Shaping a nanobody against YxjI

The starting design is a nanobody of 115 residues with no reliably predicted way of sitting on its target, YxjI from Ligilactobacillus. All structures and binding outcomes here are computed, not measured.

The target, possibly one domain of the full protein: MRQLYARRRQFSLQGTTVVKDSNNNVIYTLMGAWGSRQGVLSLYHIDGRLAAEIKQRSLGVFPKFELYQGNRQIGSLRRHYGVGRDMIFVKQLNWLVIGNLMTFNYRVFHGRELIMQIAEVTGTSGTDLEFTITHEEDEPFCLCIAAILDYWAHSGKRQTKSIKSHHWRASFN

The starting nanobody: QVQLQESGGGLVQAGGSLRLSCAASGSVSSNNFMTWYRQAPGKQREWVATMTDSGIKYYASSVEGRFTLSRDNAKNTVYLQMNSLKPEDTAVYYCNLDDDDDEYWGQGTQVTVSS

Predicted structure:
Amino acid sequence: MRQLYARRRQFSLQGTTVVKDSNNNVIYTLMGAWGSRQGVLSLYHIDGRLAAEIKQRSLGVFPKFELYQGNRQIGSLRRHYGVGRDMIFVKQLNWLVIGNLMTFNYRVFHGRELIMQIAEVTGTSGTDLEFTITHEEDEPFCLCIAAILDYWAHSGKRQTKSIKSHHWRASFN
Amino acid sequence: QVQLQESGGGLVQAGGSLRLSCAASGSVSSNNFMTWYRQAPGKQREWVATMTDSGIKYYASSVEGRFTLSRDNAKNTVYLQMNSLKPEDTAVYYCNLDDDDDEYWGQGTQVTVSS
Repeated sequence: MRQLYARRRQFSLQGTTVVKDSNNNVIYTLMGAWGSRQGVLSLYHIDGRLAAEIKQRSLGVFPKFELYQGNRQIGSLRRHYGVGRDMIFVKQLNWLVIGNLMTFNYRVFHGRELIMQIAEVTGTSGTDLEFTITHEEDEPFCLCIAAILDYWAHSGKRQTKSIKSHHWRASFN
Repeated sequence: QVQLQESGGGLVQAGGSLRLSCAASGSVSSNNFMTWYRQAPGKQREWVATMTDSGIKYYASSVEGRFTLSRDNAKNTVYLQMNSLKPEDTAVYYCNLDDDDDEYWGQGTQVTVSS
């Protein structure tokens, strides 16, 4: 178990974002851009080895995303409408993500085991994201999931301002 | 196309039990998640429990230990066994099926727990 950190303002945005440990050592680099059907975000170890990738597969406010290790898909995520709390399943991994887009506080489970907790914390130069990850082998997938959640959090705020409610479709059949 | 039909709701005294069923008809993808939600009057819809395509079961903390999911693959049916029911469990219970591309909802079944 260890804690990893990224700057809140730069996480999952276009360009390059670094992920550091508690000693300020860079552990991963997140590169690329998304917001299109061909969007790809790639996570690298500091030595340049590809750790994982995220591919965007649909457009809209809450796009569908797929997780890759090399050329092998290892999971996919889609946010559901009409849930009183954010609840997302990472298919194939069978992980459950529970949290709140507005506070950006999430926990990831596999069965009863906590895999990751995400929270905003106060850093020296602004707001940081803190990732508490139980197993180091899961870090690449955890960070990719966090990037997807961050993208949805930004899109959700824009959707809320533009549209008063999206519950119409869920409540009438 | 998939259709979902909930059943098994009703009126029960506190401490009692009910078993809800969610039967799916049509072409159901093997990569589906079956979820129970509930909604009480004047409240937002609340997640209750989820069965993954591999059979892992997740429960909301408010129901863990009292509610149990099971599945009958031959009937394409997921069950929610609700034991030790409380007045706070009173709600309309909805079944949801989520596959790779589509999301399906049942029409709901009323559960009323009297004190």

Numbering runs sequentially along each chain, not by an antibody scheme. Each step makes substitutions in the incumbent, the best design so far, and is compared with it.

With F to M at position 33 in CDR1 and I to F at position 56 in CDR2, is binding tightened or loosened? Tightened, by prediction. The nanobody now settles into place, with M33 against the target's F89 and F56 against its N94, H110 and G111. A flexible methionine and a flat ring plausibly suit these surfaces, though neither can take sole credit. Both are carried forward.

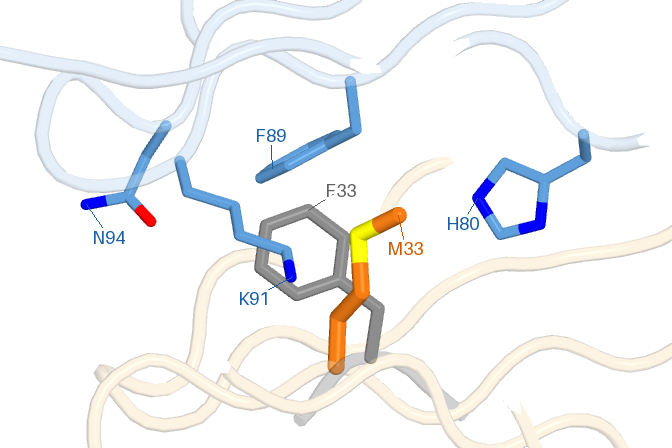
F to M at binder position 33 near target H80, F89, K91 and N94, with the old side chain gray, the new one orange and target residues blue. These views use one predicted model apiece and draw its polar contacts as dashes; the discussion ignores those that don't recur across predictions.

Are T to F at position 52 and K to L at position 57, both in CDR2, an upgrade? Yes, a large predicted one. T52 touched the target's F89 and hydrogen-bonded to its N94. F52 gives up that bond but spans F89, K91 and N94, neighboring strand residues that a broad ring could cover well. The binder's Y58 gains a hydrogen bond to the backbone of target F109, and its W47 trades target L96 for F89. Position 57 makes no lasting contact either way, so the ring is the likelier contributor. Both substitutions join the incumbent.

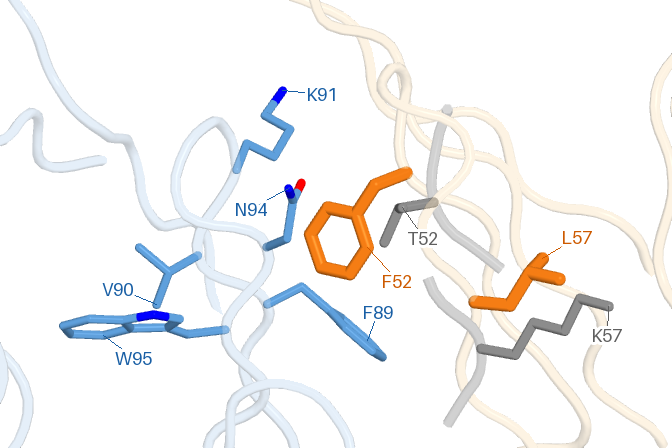
T to F at binder position 52 and K to L at 57, with target F89, V90, K91, N94 and W95.

What happens if we go with N to I at position 31 in CDR1? Predicted binding gets much weaker. N31 rested against the target's Q92, while I31 finds no stable partner. In CDR3, D99 loses its backbone hydrogen bond to target K91, although D100 gains bonds to target R78 and K91. A branched, greasy side chain may fit this polar edge poorly. The incumbent stays.

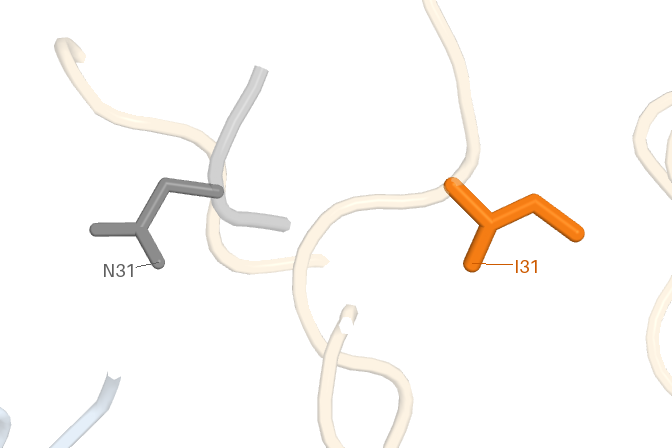
N to I at binder position 31, with the old binder laid onto the new pose and no target residue near enough to draw.

Do F to L at position 52 and D to G at position 98 in CDR3 tighten or loosen binding? They loosen it sharply in the model. L52 keeps the target's F89 and N94 but lets go of K91. D98 formed salt bridges with the target's R78 and K91 and a hydrogen bond with its H80, none of which glycine can supply, and the pose shifts. Either loss could matter, and the pair is dropped.

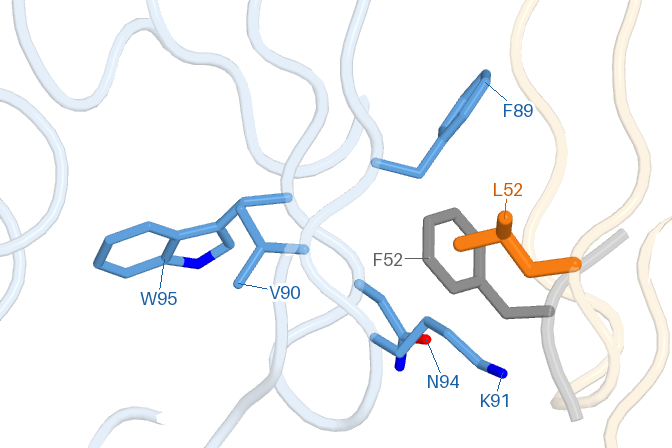
F to L at binder position 52, with target F89, V90, K91, N94 and W95.

Are F to D at position 52 and D to W at position 99 in CDR3 an upgrade? No, they are a steep predicted downgrade. The nanobody no longer has a dependable placement. A charge replaces the ring that lay against target F89, and a bulky ring arrives where the binder's backbone bonded to target K91. Either could be disruptive, and neither is kept.

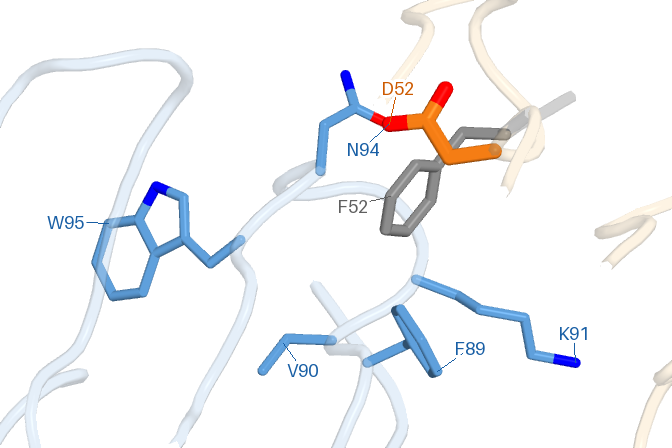
F to D at binder position 52, laid onto the earlier pose, with target F89, V90, K91, N94 and W95.

What happens with F to L at position 56 and D to F at position 102 in CDR3? Modelled binding falls a long way. L56 still meets the target's N94 and G111 but misses H110, while position 102 only grazes target R78 before and after. Losing the ring may hurt, as may losing an acid near a positive patch. The incumbent holds.

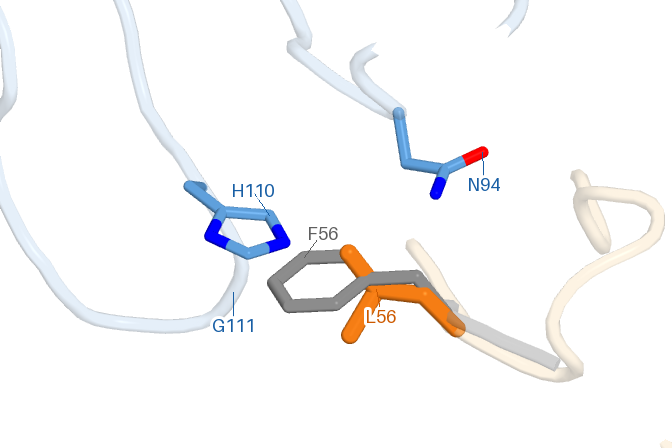
F to L at binder position 56, with the old binder laid onto the new pose, and target N94, H110 and G111.

With T to S at position 50 and Y to M at position 58, both in CDR2, is binding tightened or loosened? Greatly loosened, the prediction says, and the placement becomes uncertain. T50 touched the target's F89. Y58 lay against its L96 and G111 and hydrogen-bonded to the backbone of its N94, F109 and G111. Methionine lacks tyrosine's hydroxyl and serine lacks threonine's methyl, so both may contribute. The pair is discarded.

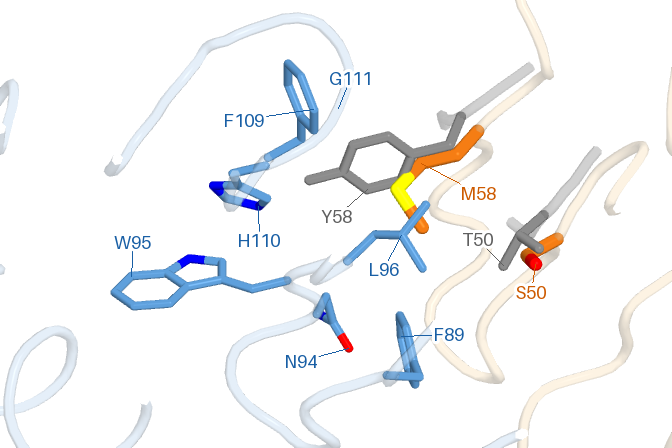
Y to M at binder position 58 and T to S at 50, with target F89, N94, W95, L96, F109, H110 and G111.

Are N to D at position 31 and D to N at position 98 an upgrade? No, they are a large computed downgrade. D31 trades contact with target Q92 for a backbone hydrogen bond to target K91, while the binder's D99 loses its own. N98, nearly aspartate's shape but neutral, only brushes target R78. The lost salt bridges suggest that charge matters at 98, though the two effects cannot be separated. Neither is retained.

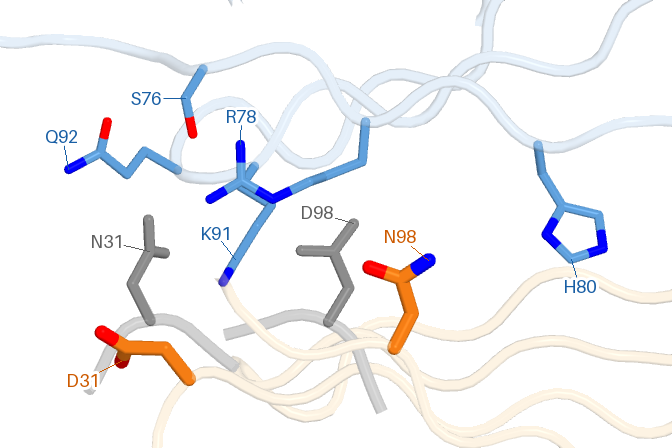
D to N at binder position 98 and N to D at 31, with target S76, R78, H80, K91 and Q92.

What happens if we choose F to W at position 52 and N to I at position 96 in CDR3? Binding is expected to weaken greatly. W52 keeps phenylalanine's target partners and adds V90, while position 96 loses a faint touch on target H80. Elsewhere, the binder's M33, W47 and S54 lose their contacts with target K91, F89 and N94, respectively. The bigger ring may crowd its neighbors, but I96 could also be responsible. The incumbent remains.

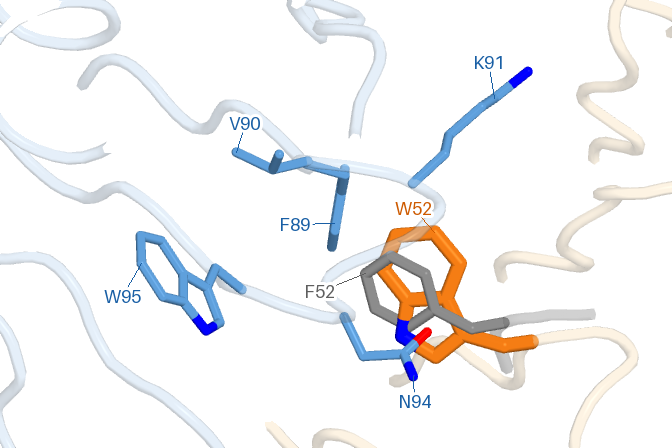
F to W at binder position 52, with target F89, V90, K91, N94 and W95.

Do S to A at position 54 in CDR2 and D to S at position 98 tighten or loosen binding? They loosen it severely, by prediction, leaving no trustworthy pose. Alanine cannot make the side-chain hydrogen bond that serine can offer target N94, and S98 cannot form salt bridges with target R78 and K91. Polar anchors probably go on two loops at once, and the pair is set aside.

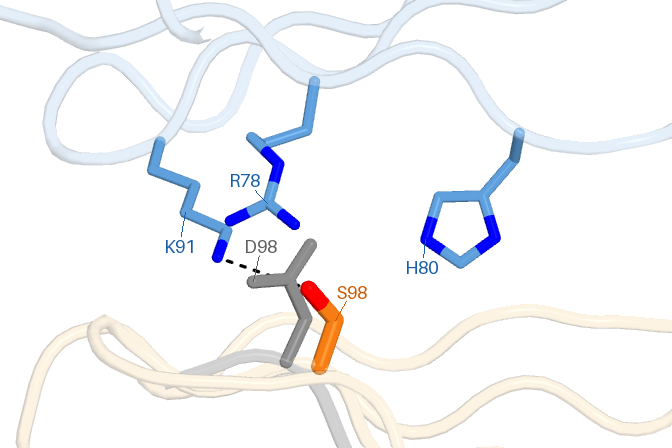
D to S at binder position 98, with target R78, H80 and K91.

Is D to R at position 98 an upgrade over the incumbent? No, it is a major predicted downgrade. On its own, this substitution leaves the nanobody without a settled placement. A long positive side chain replaces the acid that bridged the target's R78 and K91, so repulsion likely adds to the loss of attraction. D98 stays.

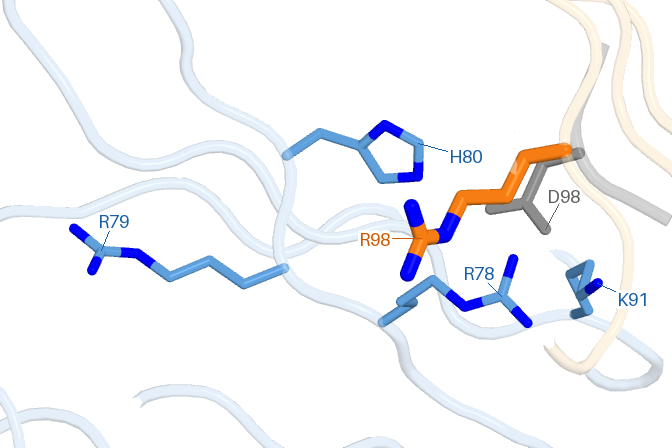
D to R at binder position 98, laid onto the earlier pose, with target R78, R79, H80 and K91.

What happens with N to G at position 31? Predicted binding improves. G31 gives up target Q92 and hydrogen-bonds through its backbone to target K91, which also gains a salt bridge from the binder's D100. The backbone bond to target K64 passes from D100 to D101, and the binder's W47 leaves target F89. Glycine may let the loop approach more comfortably than asparagine, isoleucine or aspartate. G31 enters the incumbent.

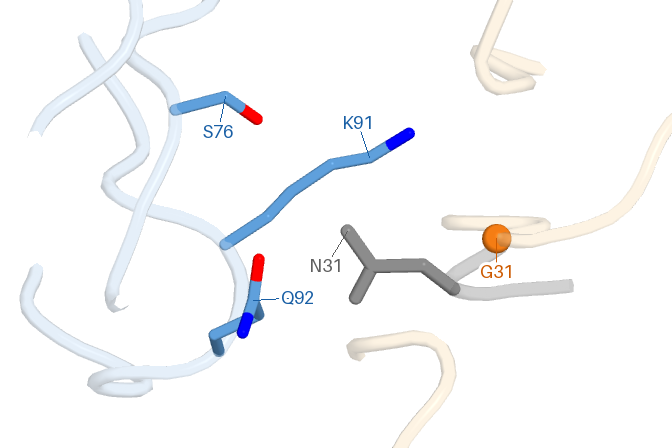
N to G at binder position 31, with target S76, K91 and Q92.

With T to S at position 35 in CDR1 and D to E at position 98, is binding tightened or loosened? Much loosened, in the model. S35 loses threonine's light contact with the target's H80 and F89. E98 keeps both the charge and the bond to H80, yet loses the salt bridges to target R78 and K91. One extra carbon may misplace the acid, though S35 could share the blame. Neither is adopted.

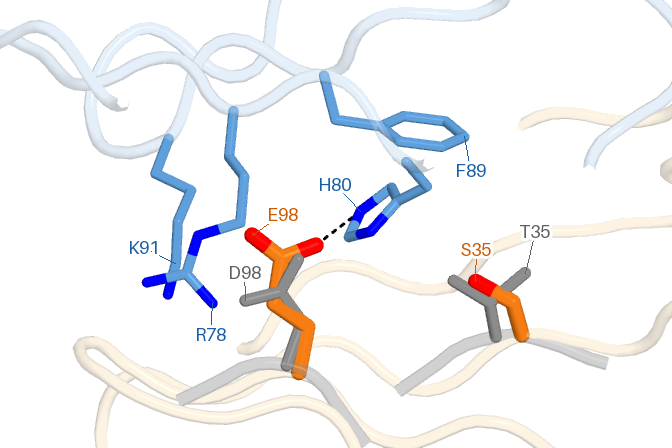
D to E at binder position 98 and T to S at 35, with target R78, H80, F89 and K91.

Is S to T at position 29 in CDR1 an upgrade? No, it is predicted to be a sideways move. Neither residue holds a contact with the target, so the added methyl probably has little to act on. The incumbent keeps S29.

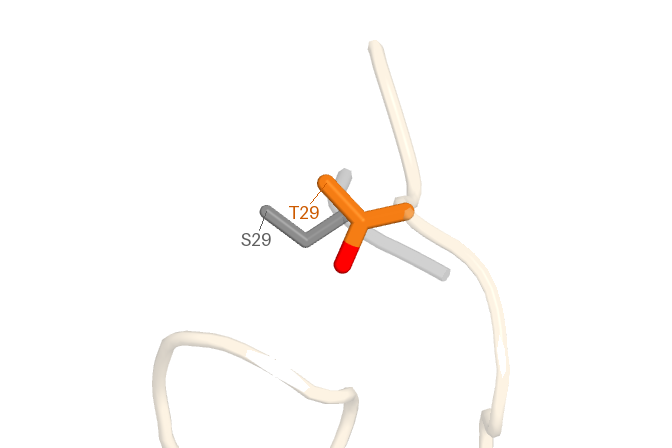
S to T at binder position 29, with no target residue near enough to draw.

What happens if we go back, with F to T at position 52? Computed binding gets far weaker. Where the ring covered the target's F89, K91 and N94, threonine only skims N94. The binder's Y37 also loses target H80, and its Y58 loses the bond to target F109. This lone reversal shows that F52 matters in its own right, perhaps by steadying the wider interface. It is retained.

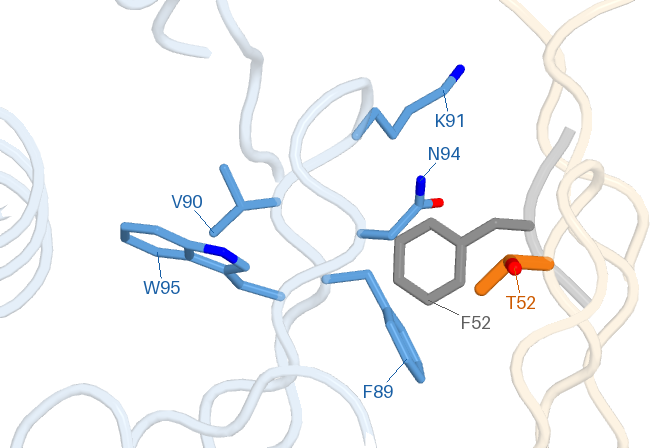
F to T at binder position 52, with target F89, V90, K91, N94 and W95.

Does D to G at position 99 tighten or loosen binding? It loosens it markedly, by prediction. D99 bonded to the target's R78 and K91 through its backbone, and G99 keeps neither bond. The binder's M33 and F52 also lose K91. Since glycine has the same backbone groups, the contacts alone do not explain this; aspartate may help shape the loop or add useful charge. D99 stays.

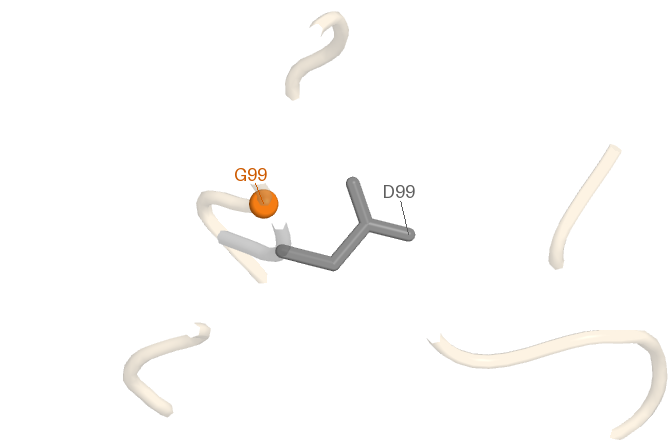
D to G at binder position 99, with the old binder laid onto the new pose and no target residue near enough to draw.

The best design overall carries G31, M33, F52, F56 and L57. It has a confidently modelled interface and is predicted to bind far better than the start.

Its sequence: QVQLQESGGGLVQAGGSLRLSCAASGSVSSGNMMTWYRQAPGKQREWVATMFDSGFLYYASSVEGRFTLSRDNAKNTVYLQMNSLKPEDTAVYYCNLDDDDDEYWGQGTQVTVSS

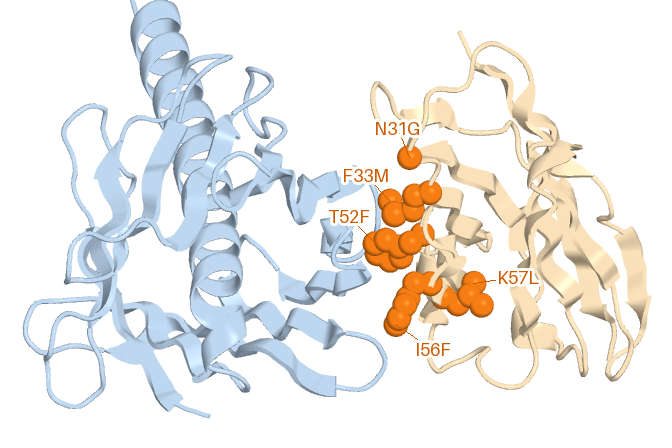
The final complex, with the target pale blue, the binder pale orange and side chains that differ from the start as orange spheres.

The predictions favor a binder that serves two neighboring patches. The target's R78, H80 and K91 call for an acidic CDR3, above all aspartate at binder position 98, supported by D99 and D100. Glycine at binder position 31 lets CDR1 reach the same lysine through its backbone.

The target's F89, N94, L96 and the stretch from F109 to G111 favor rings and well-placed hydroxyls. The binder's F52 has the clearest support, while M33, T50, S54, F56 and Y58 make useful-looking contacts but were changed only in pairs. In the framework, Y37, Q44, R45 and W47 extend the interface over the target's H80, V83, G84, M87 and L96.

On the binder, the predictions argue against a positive charge at 98, isoleucine at 31, threonine at 52 and glycine at 99. More tentatively, since the evidence comes from paired substitutions, they discourage a neutral or longer residue at 98, any other tested replacement for F52, and removing the rings at 56 and 58.